Student: The target is the transcriptional regulator MraZ from Mycobacterium sp.

Target sequence: MFLGTYTPKLDDKGRLTLPAKFRDALAGGLMVTKSQDHSLAVYPRAEFEKLARRASQASRSNPEARAFLRNLAAATDEQHPDAQGRITLSADHRRYASLSKECVVIGSVDYLEIWDAAAWQEYQQAHEENFSAATDETLRDII

Starting nanobody: EVQLVESGGGLVQAGGSLRLFCAASGFTVNNYYMAWLRQAPGKRREWVAMISRTGNTDYADSVKDRFTISRDNAKNTVSLQMNSLKPEDTAIYFCAASTNSFLLYFGDAEHWGQGTQVTVSS

A model of the two together, with the target as the first chain:
Amino acid sequence: MFLGTYTPKLDDKGRLTLPAKFRDALAGGLMVTKSQDHSLAVYPRAEFEKLARRASQASRSNPEARAFLRNLAAATDEQHPDAQGRITLSADHRRYASLSKECVVIGSVDYLEIWDAAAWQEYQQAHEENFSAATDETLRDII
Amino acid sequence: EVQLVESGGGLVQAGGSLRLFCAASGFTVNNYYMAWLRQAPGKRREWVAMISRTGNTDYADSVKDRFTISRDNAKNTVSLQMNSLKPEDTAIYFCAASTNSFLLYFGDAEHWGQGTQVTVSS
Repeated sequence: MFLGTYTPKLDDKGRLTLPAKFRDALAGGLMVTKSQDHSLAVYPRAEFEKLARRASQASRSNPEARAFLRNLAAATDEQHPDAQGRITLSADHRRYASLSKECVVIGSVDYLEIWDAAAWQEYQQAHEENFSAATDETLRDII
Repeated sequence: EVQLVESGGGLVQAGGSLRLFCAASGFTVNNYYMAWLRQAPGKRREWVAMISRTGNTDYADSVKDRFTISRDNAKNTVSLQMNSLKPEDTAIYFCAASTNSFLLYFGDAEHWGQGTQVTVSS
């Protein structure tokens, strides 16, 4: 289970140090892929294999799942963190997520997300007011 | 309590248009990947359209250029504009939400509406 927010820096070789609390869960290998929010998603190998099995089963009768699985596989890079817990983000992945030196890693329960720090700040600002509005709506229904 | 409630389904003639709405409560729609999926008789549920947390959209090849997903953050709703409808579009349409977009592409989700029937007659 991945929780919390961390602010690692990307080094001059495109390497990113993963949060120490996540390293045990990723020691068996990990998959880096593209998210629909123009960020990166990082899965433990075992979790990614579960998704791939579900996608393969769906693709037998579902051409849309088959097309997505093909695109997902093409966008995915398998890695093992080095002795210092670092992974190397490909140039294609860094470009896709518009990563600068300042990055944000967030836990999303079963996987991690990697964002450019400025893009994450913009995301949080855009979503902060919506969280408050939804909470207020729920309280009004109760009161 | 998380709820998704669809509306706007019905009977329409081939070539016609229909707009589906999904009202969400218990969460804000822009914090989730939101999607429309559909299930035709005798078939598995399939992904139709998705809107990401940052507003990026994606569509199944079978509906591309005919369907448009949109999101209204102020009303906390997601909608699906369906144009140039074909008999093959006949299905129960489900609004769905997930924190993991890959589930949606595989026909699954963390939260589901009850569905609304769309029937396209020839």

Tutor: Every structure and outcome here is a computed prediction, with no experiment behind it.

Student: Numbering each chain sequentially, what does Y to W at position 105, in the binder's CDR3, do?

Tutor: It underperforms the parent, our running best, in silico. Both rings rest against target Q36 and F68, but only tyrosine hydrogen bonds to Q36. The lost bond or the added bulk may be responsible.

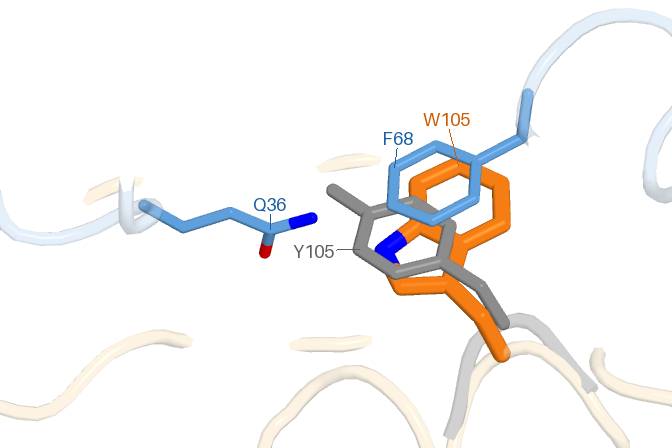
Y to W at position 105, with the old side chain gray, the new one orange, and target Q36 and F68 blue. Dashes in these pictures mark polar contacts in a single prediction; some don't hold up in repeat predictions, and the text doesn't count them.

Student: What about T to K at position 99, also in CDR3?

Tutor: It ties by the score, so the parent stays. Either residue bonds to target Y111 through its backbone, which probably explains the tolerance.

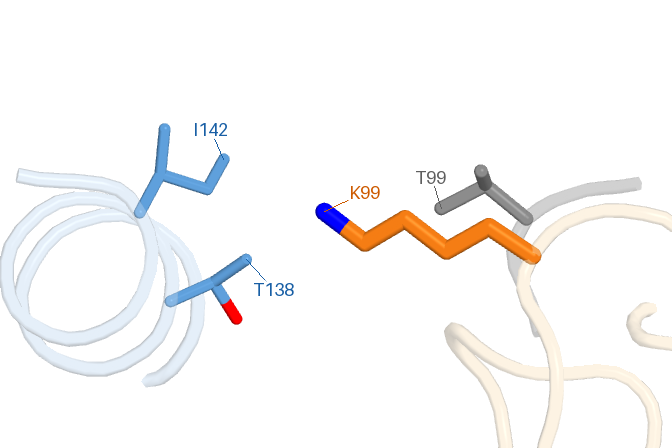
T to K at position 99, with target T138 and I142.

Student: And N to Y at position 30, in CDR1?

Tutor: The model finds it about as likely to bind, and it is not kept. Asparagine touches target H127 and bonds to it through the backbone. Tyrosine instead bonds to the target's Y123 backbone and lies across Y123, A126, H127 and N130, so broader contact need not bring a gain.

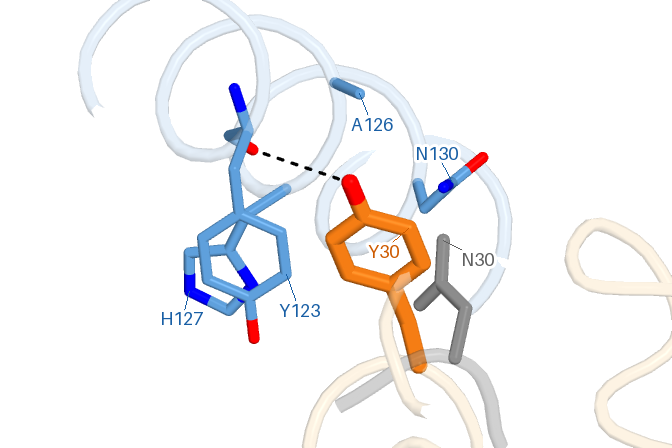
N to Y at position 30, with target Y123, A126, H127 and N130.

Student: How does S to N at position 52, in CDR2, fare?

Tutor: It is far inferior by the score. The parent's serine hydrogen bonds to target D37 and the backbone of Q36, whereas with asparagine the binder cannot be placed reliably. The site may be too tight for a longer side chain.

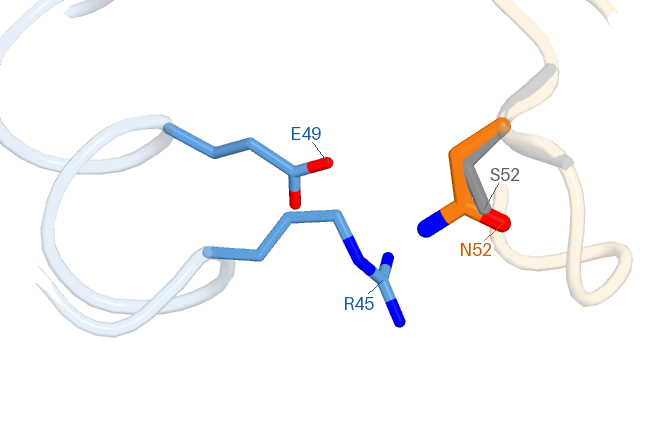
S to N at position 52, with the old binder overlaid on the new pose and target R45 and E49 drawn.

Student: This round has T to E at position 28, in CDR1. What happens?

Tutor: The mutation is predicted to destabilize the complex and is dropped. Threonine only grazes target N130 and A134, and glutamate brushes those plus H127 and F131. Binder N30 loses its hold on target H127, though these contacts give no clear cause.

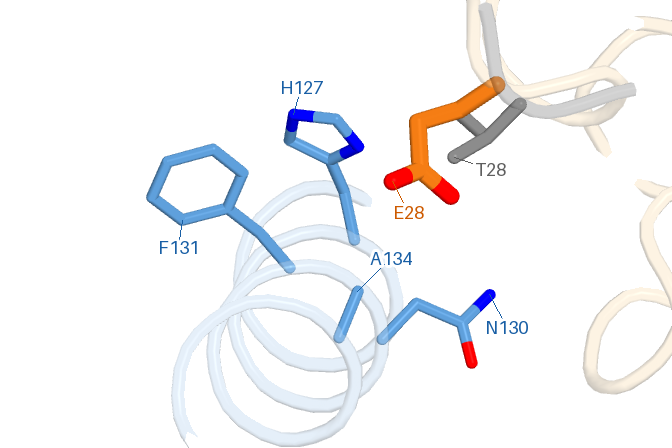
T to E at position 28, with target H127, N130, F131 and A134.

Student: What of Y to A at position 105?

Tutor: That design is far less likely to bind, by the model, and has no trustworthy pose. Alanine lacks the ring that meets target Q36 and F68. Since tryptophan costs less, an aromatic surface seems to matter here, with tyrosine the better fit.

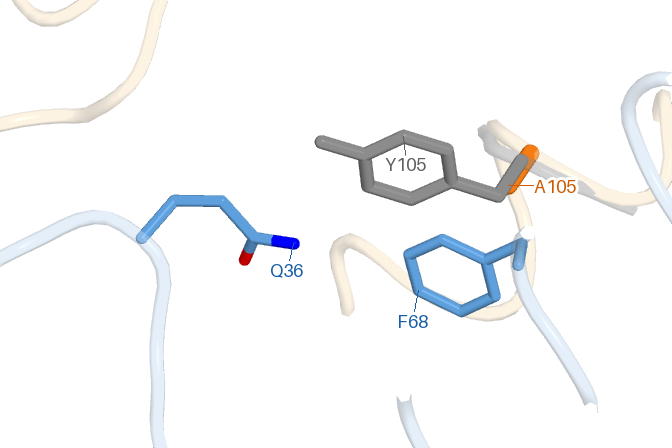
Y to A at position 105, with target Q36 and F68.

Student: And Y to F at position 33, in CDR1?

Tutor: It outperforms the parent in silico and replaces it. Tyrosine touches and hydrogen bonds to target D37; phenylalanine gives up the bond and lies against both Q36 and D37. Binder S52 also settles against target D37, and binder N56 against target H38. Removing the hydroxyl may ease crowding around an aspartate that CDR2 already supplies with partners.

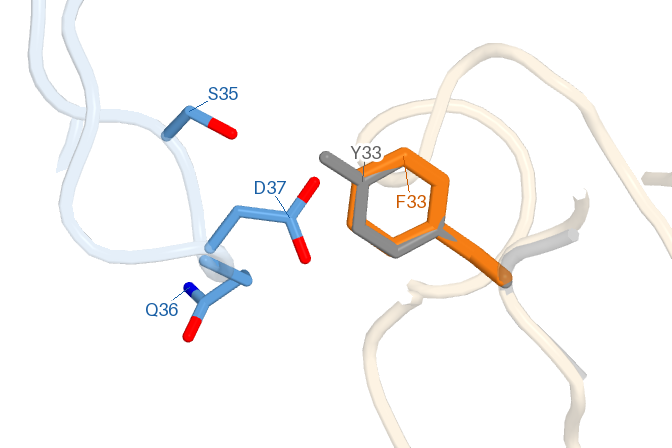
Y to F at position 33, with target S35, Q36 and D37.

Student: On that parent, what does N to S at position 30 do?

Tutor: Predicted stability hardly moves, so asparagine stays. Serine keeps the contact with target H127 and adds hydrogen bonds to H127 and N130, but lost packing at binder S52 and N56 may offset them.

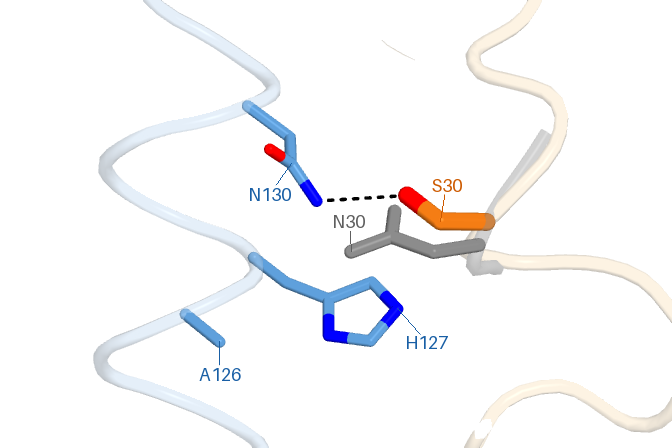
N to S at position 30, with target A126, H127 and N130.

Student: And N to G at position 30?

Tutor: It performs about level in silico, leaving the parent in place. A backbone bond to target H127 replaces asparagine's packing there, suggesting that this side chain is dispensable.

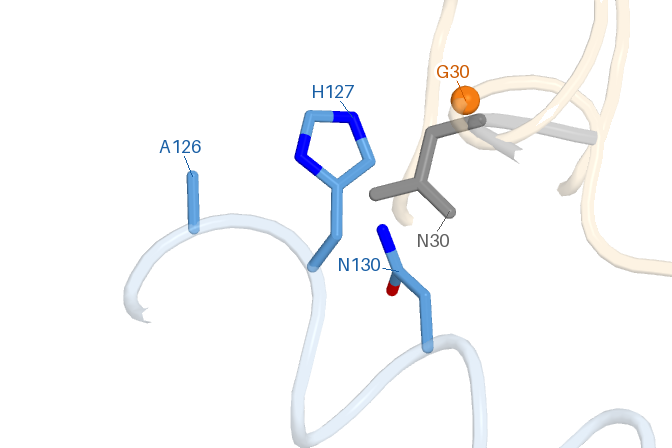
N to G at position 30, with target A126, H127 and N130.

Student: What comes of R to N at position 53, in CDR2?

Tutor: It is predicted to destabilize the complex severely. Arginine forms salt bridges with target D37 and E113 and leans on Y123, while the mutant finds no dependable placement. Short, neutral asparagine presumably cannot reach or balance this acidic patch.

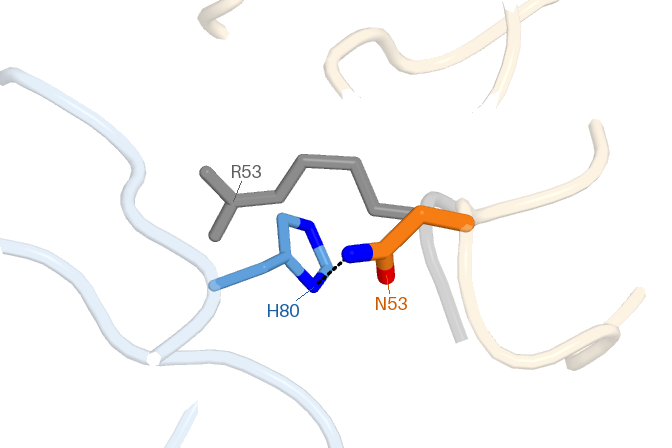
R to N at position 53, with the old binder overlaid on the new pose and target H80 drawn.

Student: How does T to E at position 28 do with binder F33 present?

Tutor: Again it is inferior by the score and is discarded. Threonine only skims target N130, while glutamate now presses against H127 and F131. The added contact does not explain the loss, though placing a charge against a nonpolar ring may be costly.

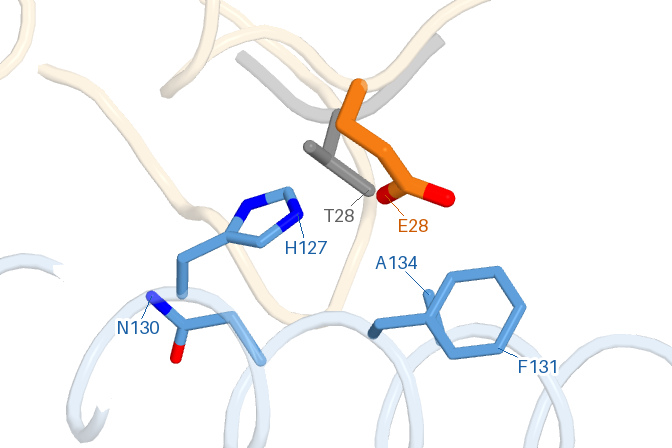
T to E at position 28, with target H127, N130, F131 and A134.

Student: What about T to N at position 54, in CDR2?

Tutor: It underperforms by a wide margin in silico. Threonine's hydroxyl bonds to the target's D37 side chain while the residue nestles against target W115 and Y123. Asparagine keeps the bonds involving backbone but loses that side-chain bond and the Y123 contact. Threonine's hydroxyl and methyl seem suited to a site that is part acidic, part aromatic.

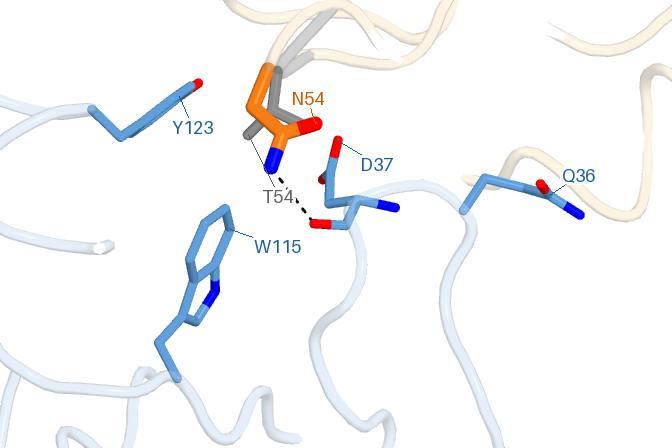
T to N at position 54, with target Q36, D37, W115 and Y123.

Student: And G to V at position 107, in CDR3?

Tutor: The design is slightly more likely to bind, by the model, and becomes the parent. Glycine has no lasting contact, and valine just reaches target N62. However, binder L103 now meets target R54, and binder F106 meets target A58 and L69, so valine may act by stiffening the loop.

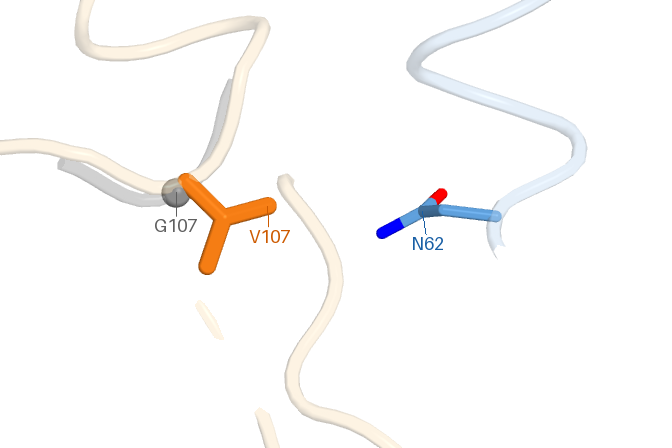
G to V at position 107, with target N62.

Student: Next door, what does F to M at position 106 do?

Tutor: By the score it is inferior, so phenylalanine remains. The ring covers target L51, A55, A58, F68, L69 and L72, whereas methionine reaches only R54, A55 and F68. A thin, flexible chain probably fills this broad hydrophobic patch less well.

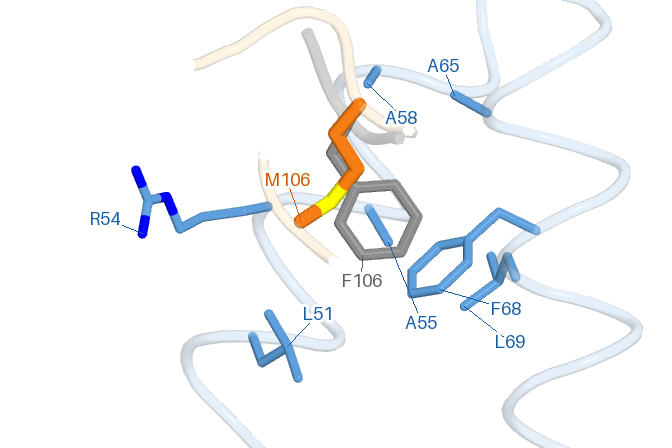
F to M at position 106, with target residues including L51, R54, A55, A58, F68 and L69.

Student: How about N to G at position 31, in CDR1?

Tutor: This mutation is predicted to stabilize the complex and is carried forward. Asparagine sits against target H127, while glycine scarcely meets Y123 and H127. Binder T28 gains a hydrogen bond to target H127 and contact with F131, and binder N30 rests on target N130. Removing the side chain may let its neighbours seat more closely.

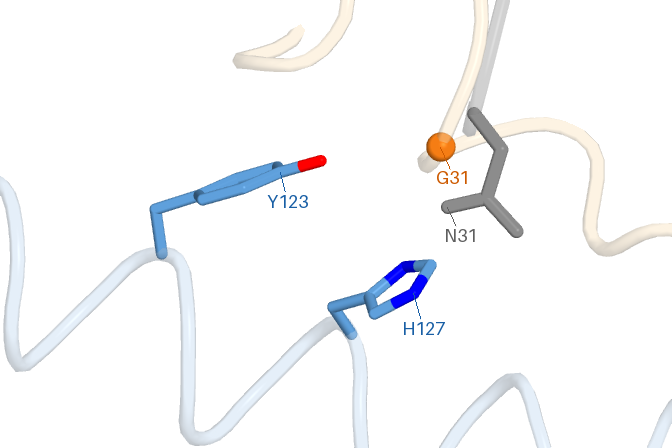
N to G at position 31, with target Y123 and H127.

Student: With binder G31 in place, what does N to G at position 30 give?

Tutor: The score is essentially unchanged, and so the parent stands. Glycine keeps the backbone bond to target Y123 and sheds asparagine's bonds to H127 and N130, which apparently contribute little.

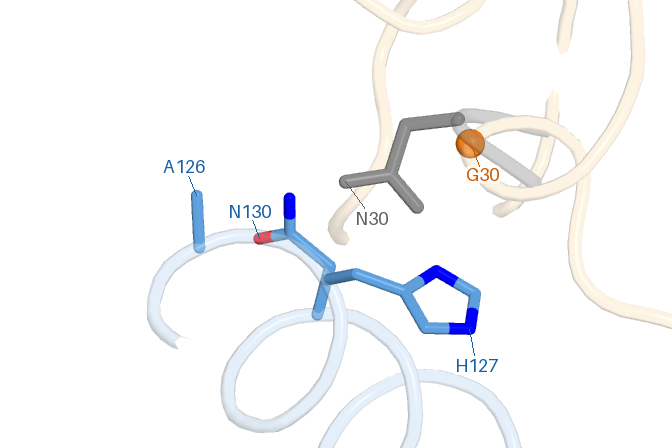
N to G at position 30, with target A126, H127 and N130.

Student: And M to N at position 50, in CDR2?

Tutor: It narrowly outperforms the parent in silico and is kept. Methionine simply touches target Q36, whereas asparagine hydrogen bonds to it. Binder N56 gains a backbone bond to that glutamine as binder Y105 loses its own bond there. Pairing amides plausibly suits this polar spot, and the trade may keep the gain small.

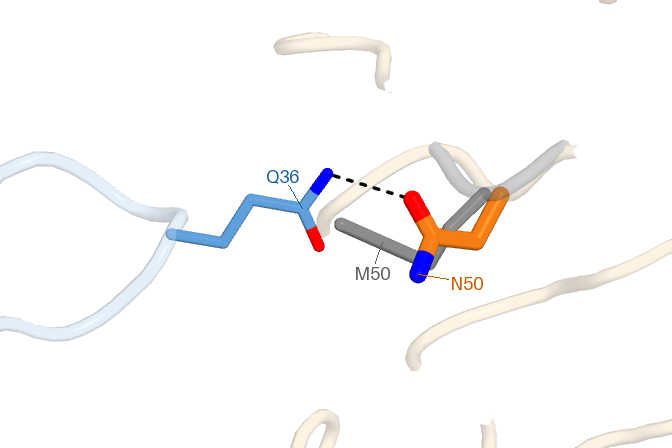
M to N at position 50, with target Q36.

Student: Which design comes out best overall?

Tutor: The one combining Y to F at position 33, G to V at position 107, N to G at position 31 and M to N at position 50. By the model, it is far more likely to bind than the starting nanobody, and its interface is confidently predicted.

Final sequence: EVQLVESGGGLVQAGGSLRLFCAASGFTVNGYFMAWLRQAPGKRREWVANISRTGNTDYADSVKDRFTISRDNAKNTVSLQMNSLKPEDTAIYFCAASTNSFLLYFVDAEHWGQGTQVTVSS

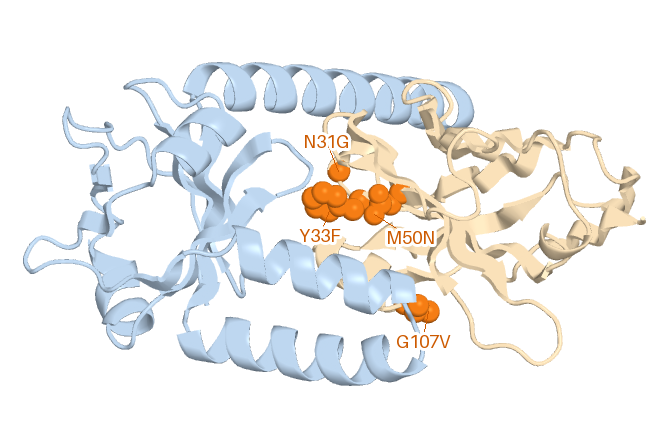
The final complex, with the target pale blue, the binder pale orange and side chains that differ from the start as orange spheres.

Student: What does this target want from a binder?

Tutor: Around target Q36 and D37, the predictions favor small hydroxyl residues at binder S52 and T54, and a long positive side chain at binder R53 that also reaches target E113. Beside these, they prefer a ring without a hydroxyl at position 33 and, slightly, an amide at 50.

On the hydrophobic face around target F68, they favor the binder's aromatic Y105 and F106. Binder F102 lies there too, though no round tests it. Glycine at 31 and, more modestly, valine at 107 seem to help by positioning their neighbours, while positions 30 and 99 tolerate the mutations tried without benefit.

The predictions argue most strongly against asparagine at binder positions 52, 53 or 54 and alanine at 105, and also against tryptophan at 105, methionine at 106 and glutamate at 28.